How can an antibody hold a surface where greasy helical side chains lie beside charged groups and exposed backbone? It has to cover the hydrocarbon while giving any polar group it buries a substitute for water. The target here, an anti-sigma factor antagonist from Bacillota, poses this problem to an antibody Fv. All structures and binding outcomes below are computed rather than measured.

Target sequence: MNVTIESSGNLVIAYLYGEIDHHTAVDIRDKIDNALSFIKPHHLILDFKNVTFMDSSGIGLVMGRYRLLMNFHASLEIRNVTKQTKKLMELAGLGSIAIIKEI

Starting Fv: VH: DVQLVESGGGLVQPGGSRKLSCAASGFTFSSRNMHWVRQAPEMGLEWVAYISSDGSKTYYGDTVKGRFTISRDNPKNTLFLQMTSLRSEDTAMYYCAREVTYPRVRISMGFYWGQGTSVTVSS VL: NIMLTQSPSSLAVSAGERVTMSCKSTQSLRDGDVRINFLAWYQQKPGQSPKLLIYWASLRYSGVPDRFTGSGSGTDFTLTINSVQPEDLAVYYCHQYHSLPTFGGGTKLEIK

Predicted complex (target, then binder):
């Protein structure tokens, strides 16, 4: 299990676990997208606290969720990333589509 | 400290064979993709070969394909380059190179280089 | 194969001067998914192996002085040294790793 979903009112929090790569990203996307389609929240948080490794699939995961959230006019937050991961995400342009918070 | 120490170079005749070694220390060798890169005297850098961290994928530059074989022994923290059918054009300093990444990220930043070992192919 | 062309091939400047050198690629080095440019710059001092200076086109590697600045995107990239120091005597190489790795021909920097 690489993701758990928590919801409260208009907020959904996706807690990510372990490695994020091409293999694991499929299940993570499916679970988040199912929750978003059902709940249609105003705000999604992707929590990276327990992510041990990620490749480019992690960037794609964030970008894909942003595109989906625009259909609901919802906002995106990324939290509990390392300073290095935040720098990577900002370089990849994610700072313009999400609030990115360091541990 | 991260170290890459190449060895096995020297003088070899055209058509000969030579096996280079690169001893790695100061990092988890089995988690890193590795490369060989060469630099001929007064010339630029030429990428030679790639091997994935588990050894399952290899790629070669066009000028060495079919003649050189990259391999690794992860328990011994060692990278190899087996060279055969050597030509004068293979004369170069050969560098072992490790891909650099952020912690917990598998997106390459470029190379960390060893000090090199010199191969001279001459009659 | 992606080819990299560096210019100028050599230059000489006085210490304290600003230096700009170019690296151009035959194909975009910006990855479609992560939107990062897979281009690095290396410094090779006489008798030494190359050292990583700049990665992902614009970020300085650990320990690299802030006088070194990388910029550019897609196919056109620049390395700038704002105030050249005597110890910056080296050949500078660009390197793409968007596909099978290739290197530019180098720019040799001399200090007058």
């Amino acid at each position: 299990m690489n993701v758990t979903i928590e919801s409260s009112g208009n907020l959904v929090i996706a807690y990510l676990y372990g490695e994020i790569d091409h293999h694991t990203a499929v299940d993570i996307r499916d679970k988040i997208d199912n929750a978003l389609s059902f709940i249609k929240p105003h705000h999604l948080i992707l929590d990276f606290k327990n992510v041990t490794f990620m490749d480019s699939s992690g960037i794609g995961l964030v970008m894909g969720r942003y595109r989906l959230l625009m259909n609901f006019h919802a906002s995106l937050e990324i939290r509990n990333v390392t300073k290095q991961t935040k720098k990577l995400m900002e370089l990849a342009g994610l700072g313009s589509i999400a609030i990115i918070k360091e541990i | 400290d991260v170290q890459l120490v190449e060895s096995g170079g020297g003088l070899v005749q055209p058509g000969g064979s030579r096996k280079l070694s690169c001893a790695a220390s100061g990092f988890t060798f089995s988690s890193r993709n590795m490369h060989w890169v060469r630099q001929a005297p007064e010339m630029g850098l030429e990428w030679v070969a790639y091997i994935s961290s588990d050894g399952s994928k290899t790629y070669y530059g066009d000028t060495v394909k079919g003649r050189f074989t990259i391999s690794r022994d992860n328990p011994k923290n060692t990278l190899f380059l087996q060279m055969t059918s050597l030509r004068s054009e293979d004369t170069a300093m050969y560098y072992c190179a490790r891909e650099v990444t952020y912690p917990r990220v598998r997106i390459s930043m470029g190379f960390y280089w060893g000090q090199g070992t010199s191969v001279t192919v001459s009659s | 194969n992606i080819m990299l062309t560096q210019s100028p091939s050599s230059l000489a400047v006085s210490a304290g001067e600003r230096v700009t050198m170019s690296c151009k690629s035959t194909q975009s080095l910006r990855d479609g998914d992560v939107r990062i440019n897979f281009l690095a710059w290396y410094q090779q001092k006489p008798g030494q192996s190359p050292k990583l200076l700049i990665y992902w086109a614009s970020l300085r590697y650990s320990g690299v002085p802030d006088r070194f600045t990388g910029s550019g995107s897609g196919t056109d990239f620049t390395l700038t040294i704002n105030s050249v120091q005597p110890e910056d005597l080296a050949v500078y190489y660009c390197h793409q790793y968007h596909s099978l790795p290739t290197f530019g021909g180098g720019t040799k920097l001399e200090i007058k």

Numbering runs sequentially along each chain, without an antibody scheme. Binder residues carry the prefix VH or VL, and all others belong to the target. In the starting design, which is the first lead, CDR-H3 lies along the target loop from T52 to D55, while CDR-L1 and CDR-L2 meet the helices.

The first step is VL R35I, replacing a CDR-L1 arginine that sits near the like charge of target R67. Relative to the current lead, binding is predicted to deteriorate sharply. The variant has no reliable bound structure, so its contacts cannot be read. Any relief of repulsion is apparently outweighed, perhaps because a nonpolar, beta-branched side chain suits this loop position poorly.

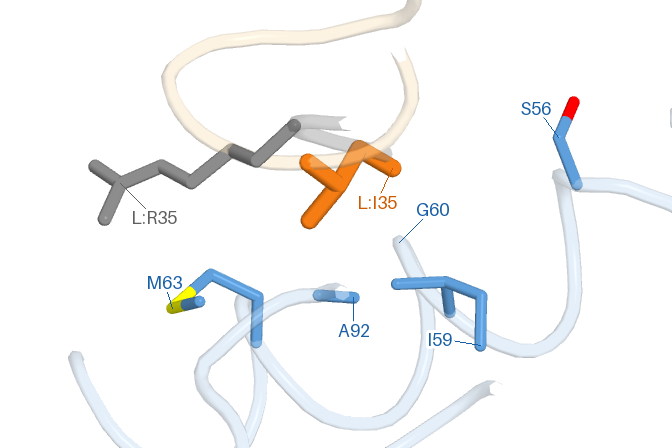
VL R35I near target I59, M63 and A92, with the old side chain gray, the new one orange and target residues blue. In every panel, a dashed line is a polar contact in that particular model; the text follows the consensus of the predictions, so the two can differ.

The next step is VL R35I + VL S58Y, pairing the same change near R67 with one at a CDR-L2 serine that grazes target L91. Predicted binding is far down against the current lead. Placement is again uncertain, and the added aromatic ring evidently does not compensate for the isoleucine.

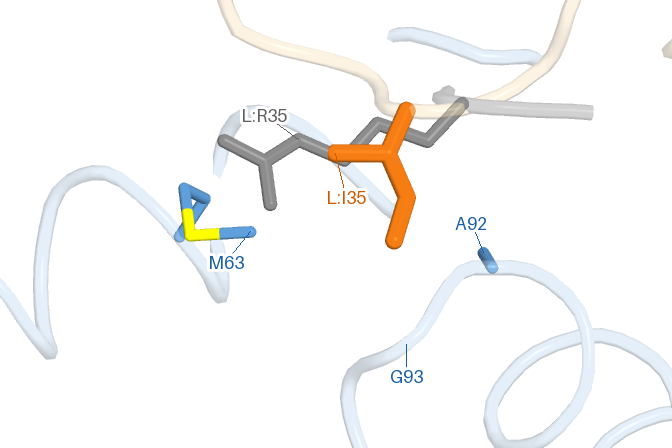
VL R35I beside target M63, A92 and G93.

In VL I36Y + VL S58E, the isoleucine being replaced rests against target L88, L91 and A92, and the serine skims L91. These changes severely undermine the modelled interaction, and no dependable pose emerges. Tyrosine may crowd the hydrophobic patch, or glutamate may bring charge too close to it, but the two effects cannot be separated.

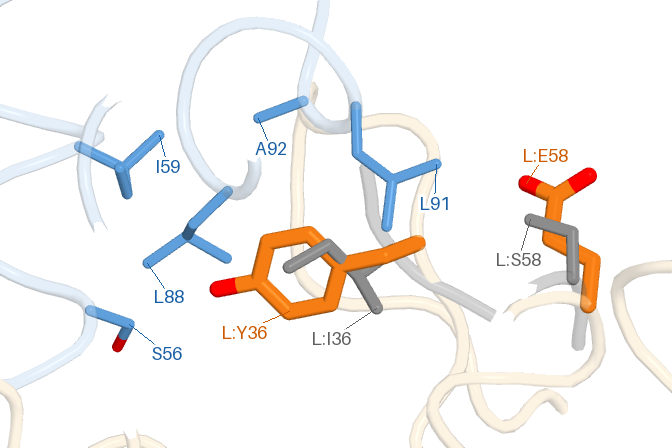
VL I36Y + VL S58E with target L88, L91 and A92.

VH R104T alters a CDR-H3 arginine that lies against target T52 and F53 and shares a backbone hydrogen bond with M54. Compared with the current lead, binding is expected to deteriorate greatly. The complex is poorly defined. Threonine keeps the same backbone groups, so the loss may reflect its shorter reach or different conformational preferences.

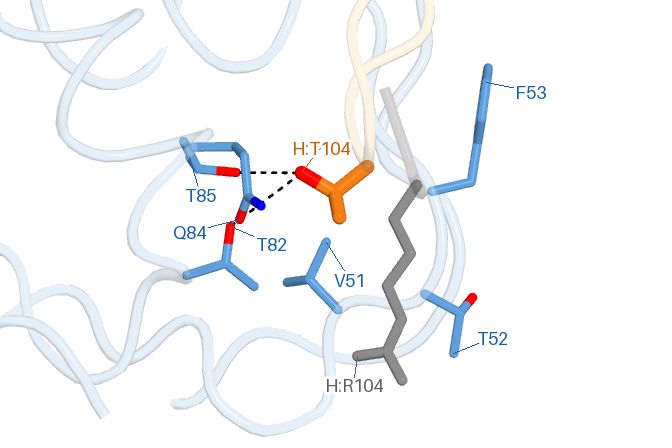
VH R104T near target V51, T52 and F53.

VH R104Y puts an aromatic ring in place of that same arginine beside target T52, F53 and M54. Computed binding falls far below that of the current lead, with no trustworthy placement. Since both a small and a large replacement fare badly, arginine's flexibility or charge probably matters more than bulk.

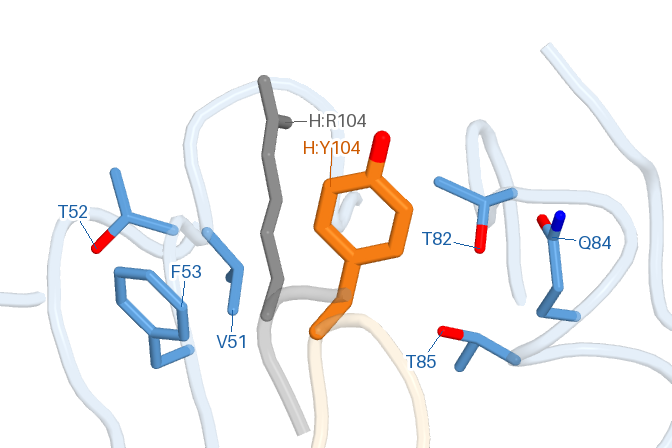
VH R104Y near target T52, F53 and Q84.

VH R104Y + VH R106L also replaces a second arginine, which forms a salt bridge with target E19, contacts F53 and D55, and pairs its backbone with that of M54. With these changes, the predicted interaction is badly undermined, and its geometry is unresolved. Leucine cannot form the salt bridge, but the tyrosine is already very costly alone, so leucine's share is unknown.

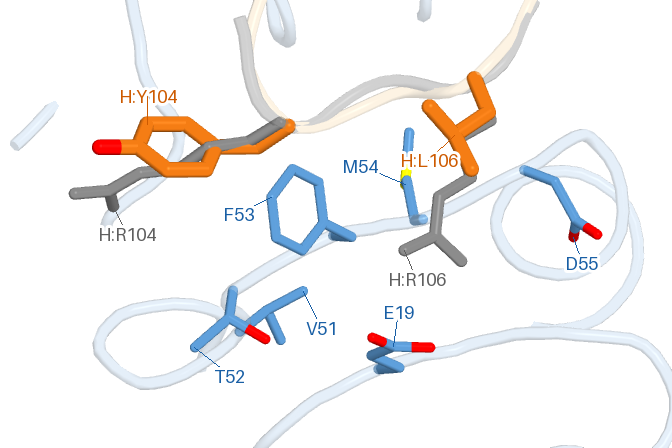
VH R104Y + VH R106L laid onto the earlier design's pose, with target E19, F53, M54 and D55.

VH T101S + VH I107M changes a threonine with no consistent target contact and an isoleucine that presses against target D55, S56 and L88. Relative to the current lead, predicted binding improves. VH M107 touches the same residues, and VH S101 still has no steady partner, so the contacts do not explain the gain. Flexible methionine may fit more comfortably, or serine may ease the loop's shape. Both changes are carried forward in the new lead.

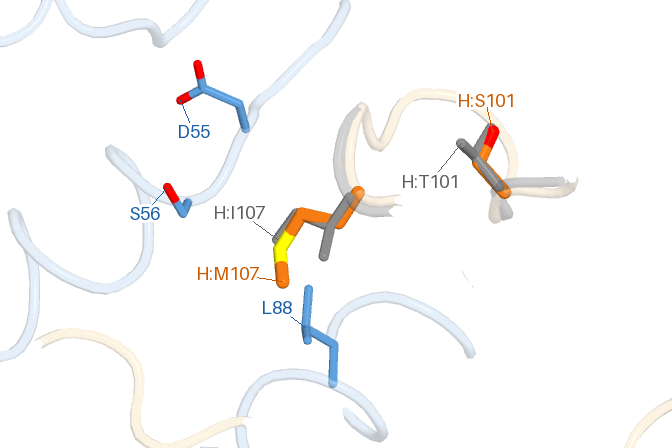
VH T101S + VH I107M with target D55, S56 and L88.

VH Y102N replaces a CDR-H3 tyrosine that now leans on target Q84 and L88. Predicted binding is steeply down against the current lead, and no clear bound arrangement is found. A small amide probably cannot cover the leucine as a broad ring does.

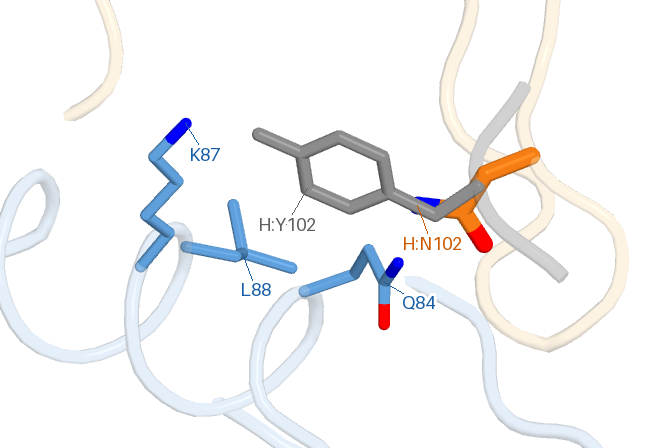
VH Y102N beside target Q84, K87 and L88.

VH Y102T + VL V34M changes that tyrosine along with a CDR-L1 valine seated against target S56 and I59. Together they greatly undermine the computed interaction, leaving no contacts that can be trusted. Loss of the ring is again a plausible cause, although the longer methionine could contribute.

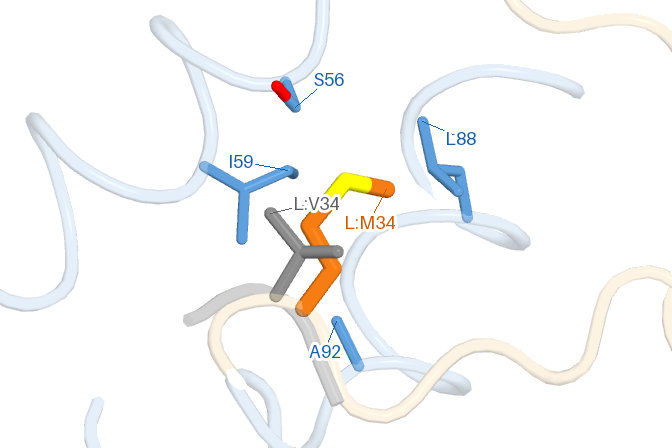
VL V34M near target S56 and I59.

VH V105T alters a CDR-H3 valine that only brushes target F53, M54, T85 and L88. Against the current lead, binding is predicted to deteriorate severely, and the pose becomes uncertain. Threonine nearly matches valine in shape but exchanges a methyl group for a hydroxyl. That hydroxyl may be costly to shield from water, or it may disturb the loop.

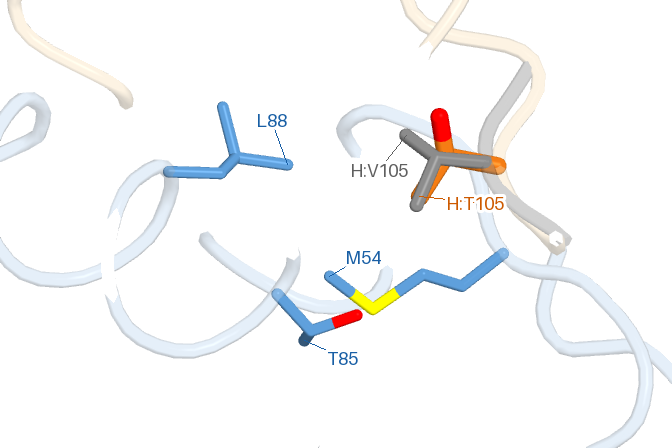
VH V105T among target M54, T85 and L88.

VL R35W + VL I36L replaces the arginine near target R67 and the isoleucine on L88, L91 and A92. Modelled binding is down against the current lead. VL L36 keeps the same hydrophobic partners, while VL W35 makes only glancing contact with M63 and A92. The large ring seems to gain little packing, though the altered branching of leucine could also be responsible.

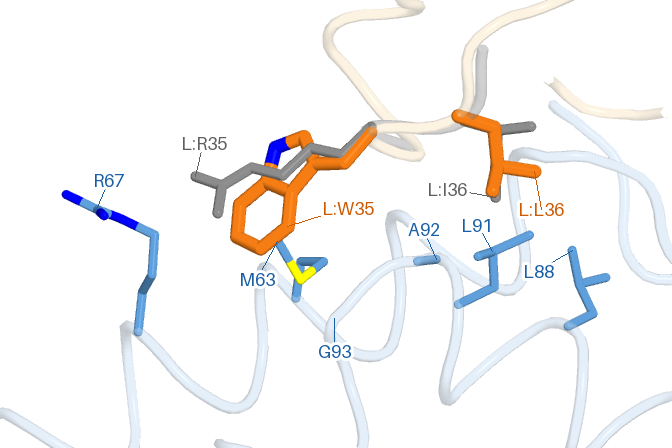
VL R35W + VL I36L with target M63, R67, L88, L91 and A92.

VH Y102R + VH R104Y swaps two CDR-H3 side chains, the tyrosine on target Q84 and L88 and the arginine along T52, F53 and M54. The swap heavily undermines the predicted interaction, and no reliable structure results. The loop keeps its composition and net charge, which suggests that the placement of each side chain is what matters. Because VH R104Y is very costly alone, the effect of VH Y102R cannot be isolated.

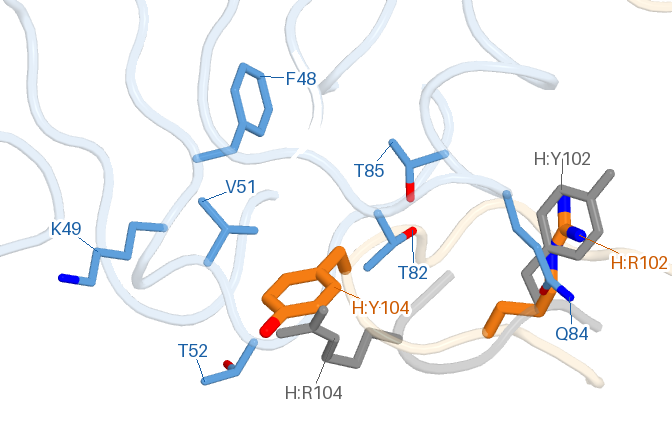
VH Y102R + VH R104Y near target V51, T52, Q84 and T85.

VL R35H changes only the arginine near target R67. Predicted binding persists essentially unchanged, and the current lead stays. Histidine lightly touches M63, L91 and A92. Being polar and unbranched at the beta carbon, it may suit the loop better than isoleucine. It is also mostly neutral, so the lack of gain suggests that the repulsion is a minor burden.

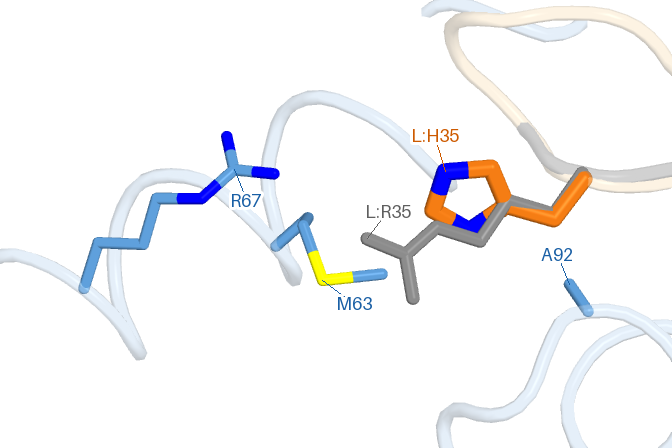
VL R35H near target M63, R67 and A92.

VH R106V removes the arginine that pairs with target E19 and runs along F53, M54 and D55. Computed binding is drastically down against the current lead, with no well-defined complex. This time the position is tested alone. Valine offers neither the charge nor the reach for the salt bridge, which likely explains much of the loss.

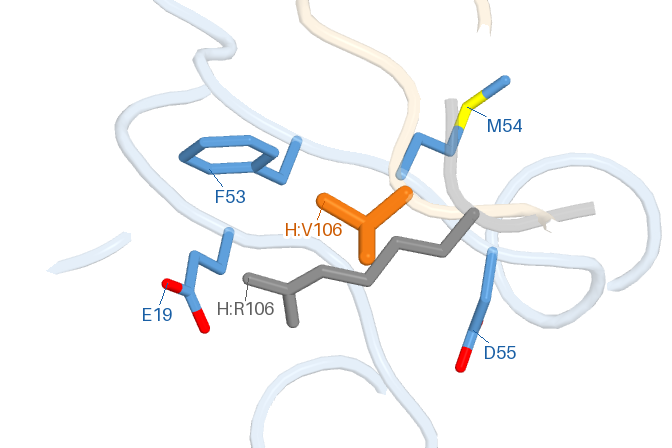
VH R106V with target E19, F53, M54 and D55.

VL L59G removes a CDR-L2 side chain that lies against target K87 and L91. The change severely undermines the predicted interaction. Glycine scarcely reaches L91, and VL I36 loses its packing against L88 and L91. New contacts from VH V105 to L88 and from VL Y55 to L91 do not make up for this. The leucine probably helps seat the light chain on the helix.

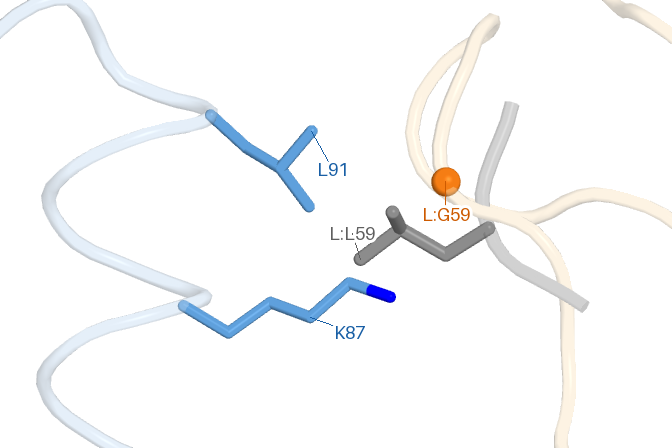
VL L59G beside target K87 and L91.

VL V34S replaces the CDR-L1 valine that rests against target S56 and I59. Relative to the current lead, predicted binding improves greatly. Serine keeps both contacts, and two neighbours join in: VL D31 forms a hydrogen bond with S56, and VL D33 settles against the same residue. The smaller, more polar side chain may let the loop close in around S56. This change is carried forward.

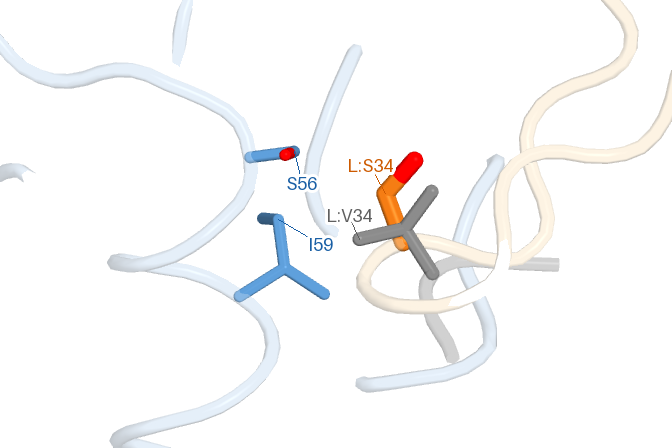
VL V34S beside target S56 and I59.

The best design overall is VH T101S + VH I107M + VL V34S. It is predicted to bind far better than the starting Fv, and its interface is modelled with confidence.

Final Fv: VH: DVQLVESGGGLVQPGGSRKLSCAASGFTFSSRNMHWVRQAPEMGLEWVAYISSDGSKTYYGDTVKGRFTISRDNPKNTLFLQMTSLRSEDTAMYYCAREVSYPRVRMSMGFYWGQGTSVTVSS VL: NIMLTQSPSSLAVSAGERVTMSCKSTQSLRDGDSRINFLAWYQQKPGQSPKLLIYWASLRYSGVPDRFTGSGSGTDFTLTINSVQPEDLAVYYCHQYHSLPTFGGGTKLEIK

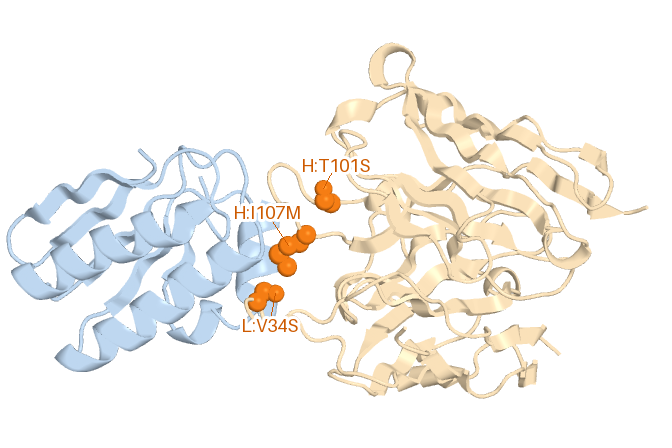
The whole final complex, with the target pale blue, the Fv pale orange and the side chains that differ from the start as orange spheres.

The predictions favor a binder that meets the target's loops with polar partners and its helices with hydrocarbon. In CDR-H3, they favor keeping VH R104 and VH R106, whose backbones pair with M54, with VH R106 also forming the salt bridge to E19. Around the patch of L88, L91 and A92, they favor the ring of VH Y102 and nonpolar side chains at VH V105, VH M107, VL I36 and VL L59. VL W56 also covers this patch but is never varied, and the gain with VH M107 is seen only together with VH S101. Near S56, they favor a small serine at VL position 34, with VL D31 supplying a hydrogen bond. VL position 35 accepts arginine or histidine about equally.

The same predictions argue against replacing either of those CDR-H3 arginines, giving up the ring of VH Y102, adding a hydroxyl at VH position 105, stripping the side chain from VL L59, or placing isoleucine at VL position 35.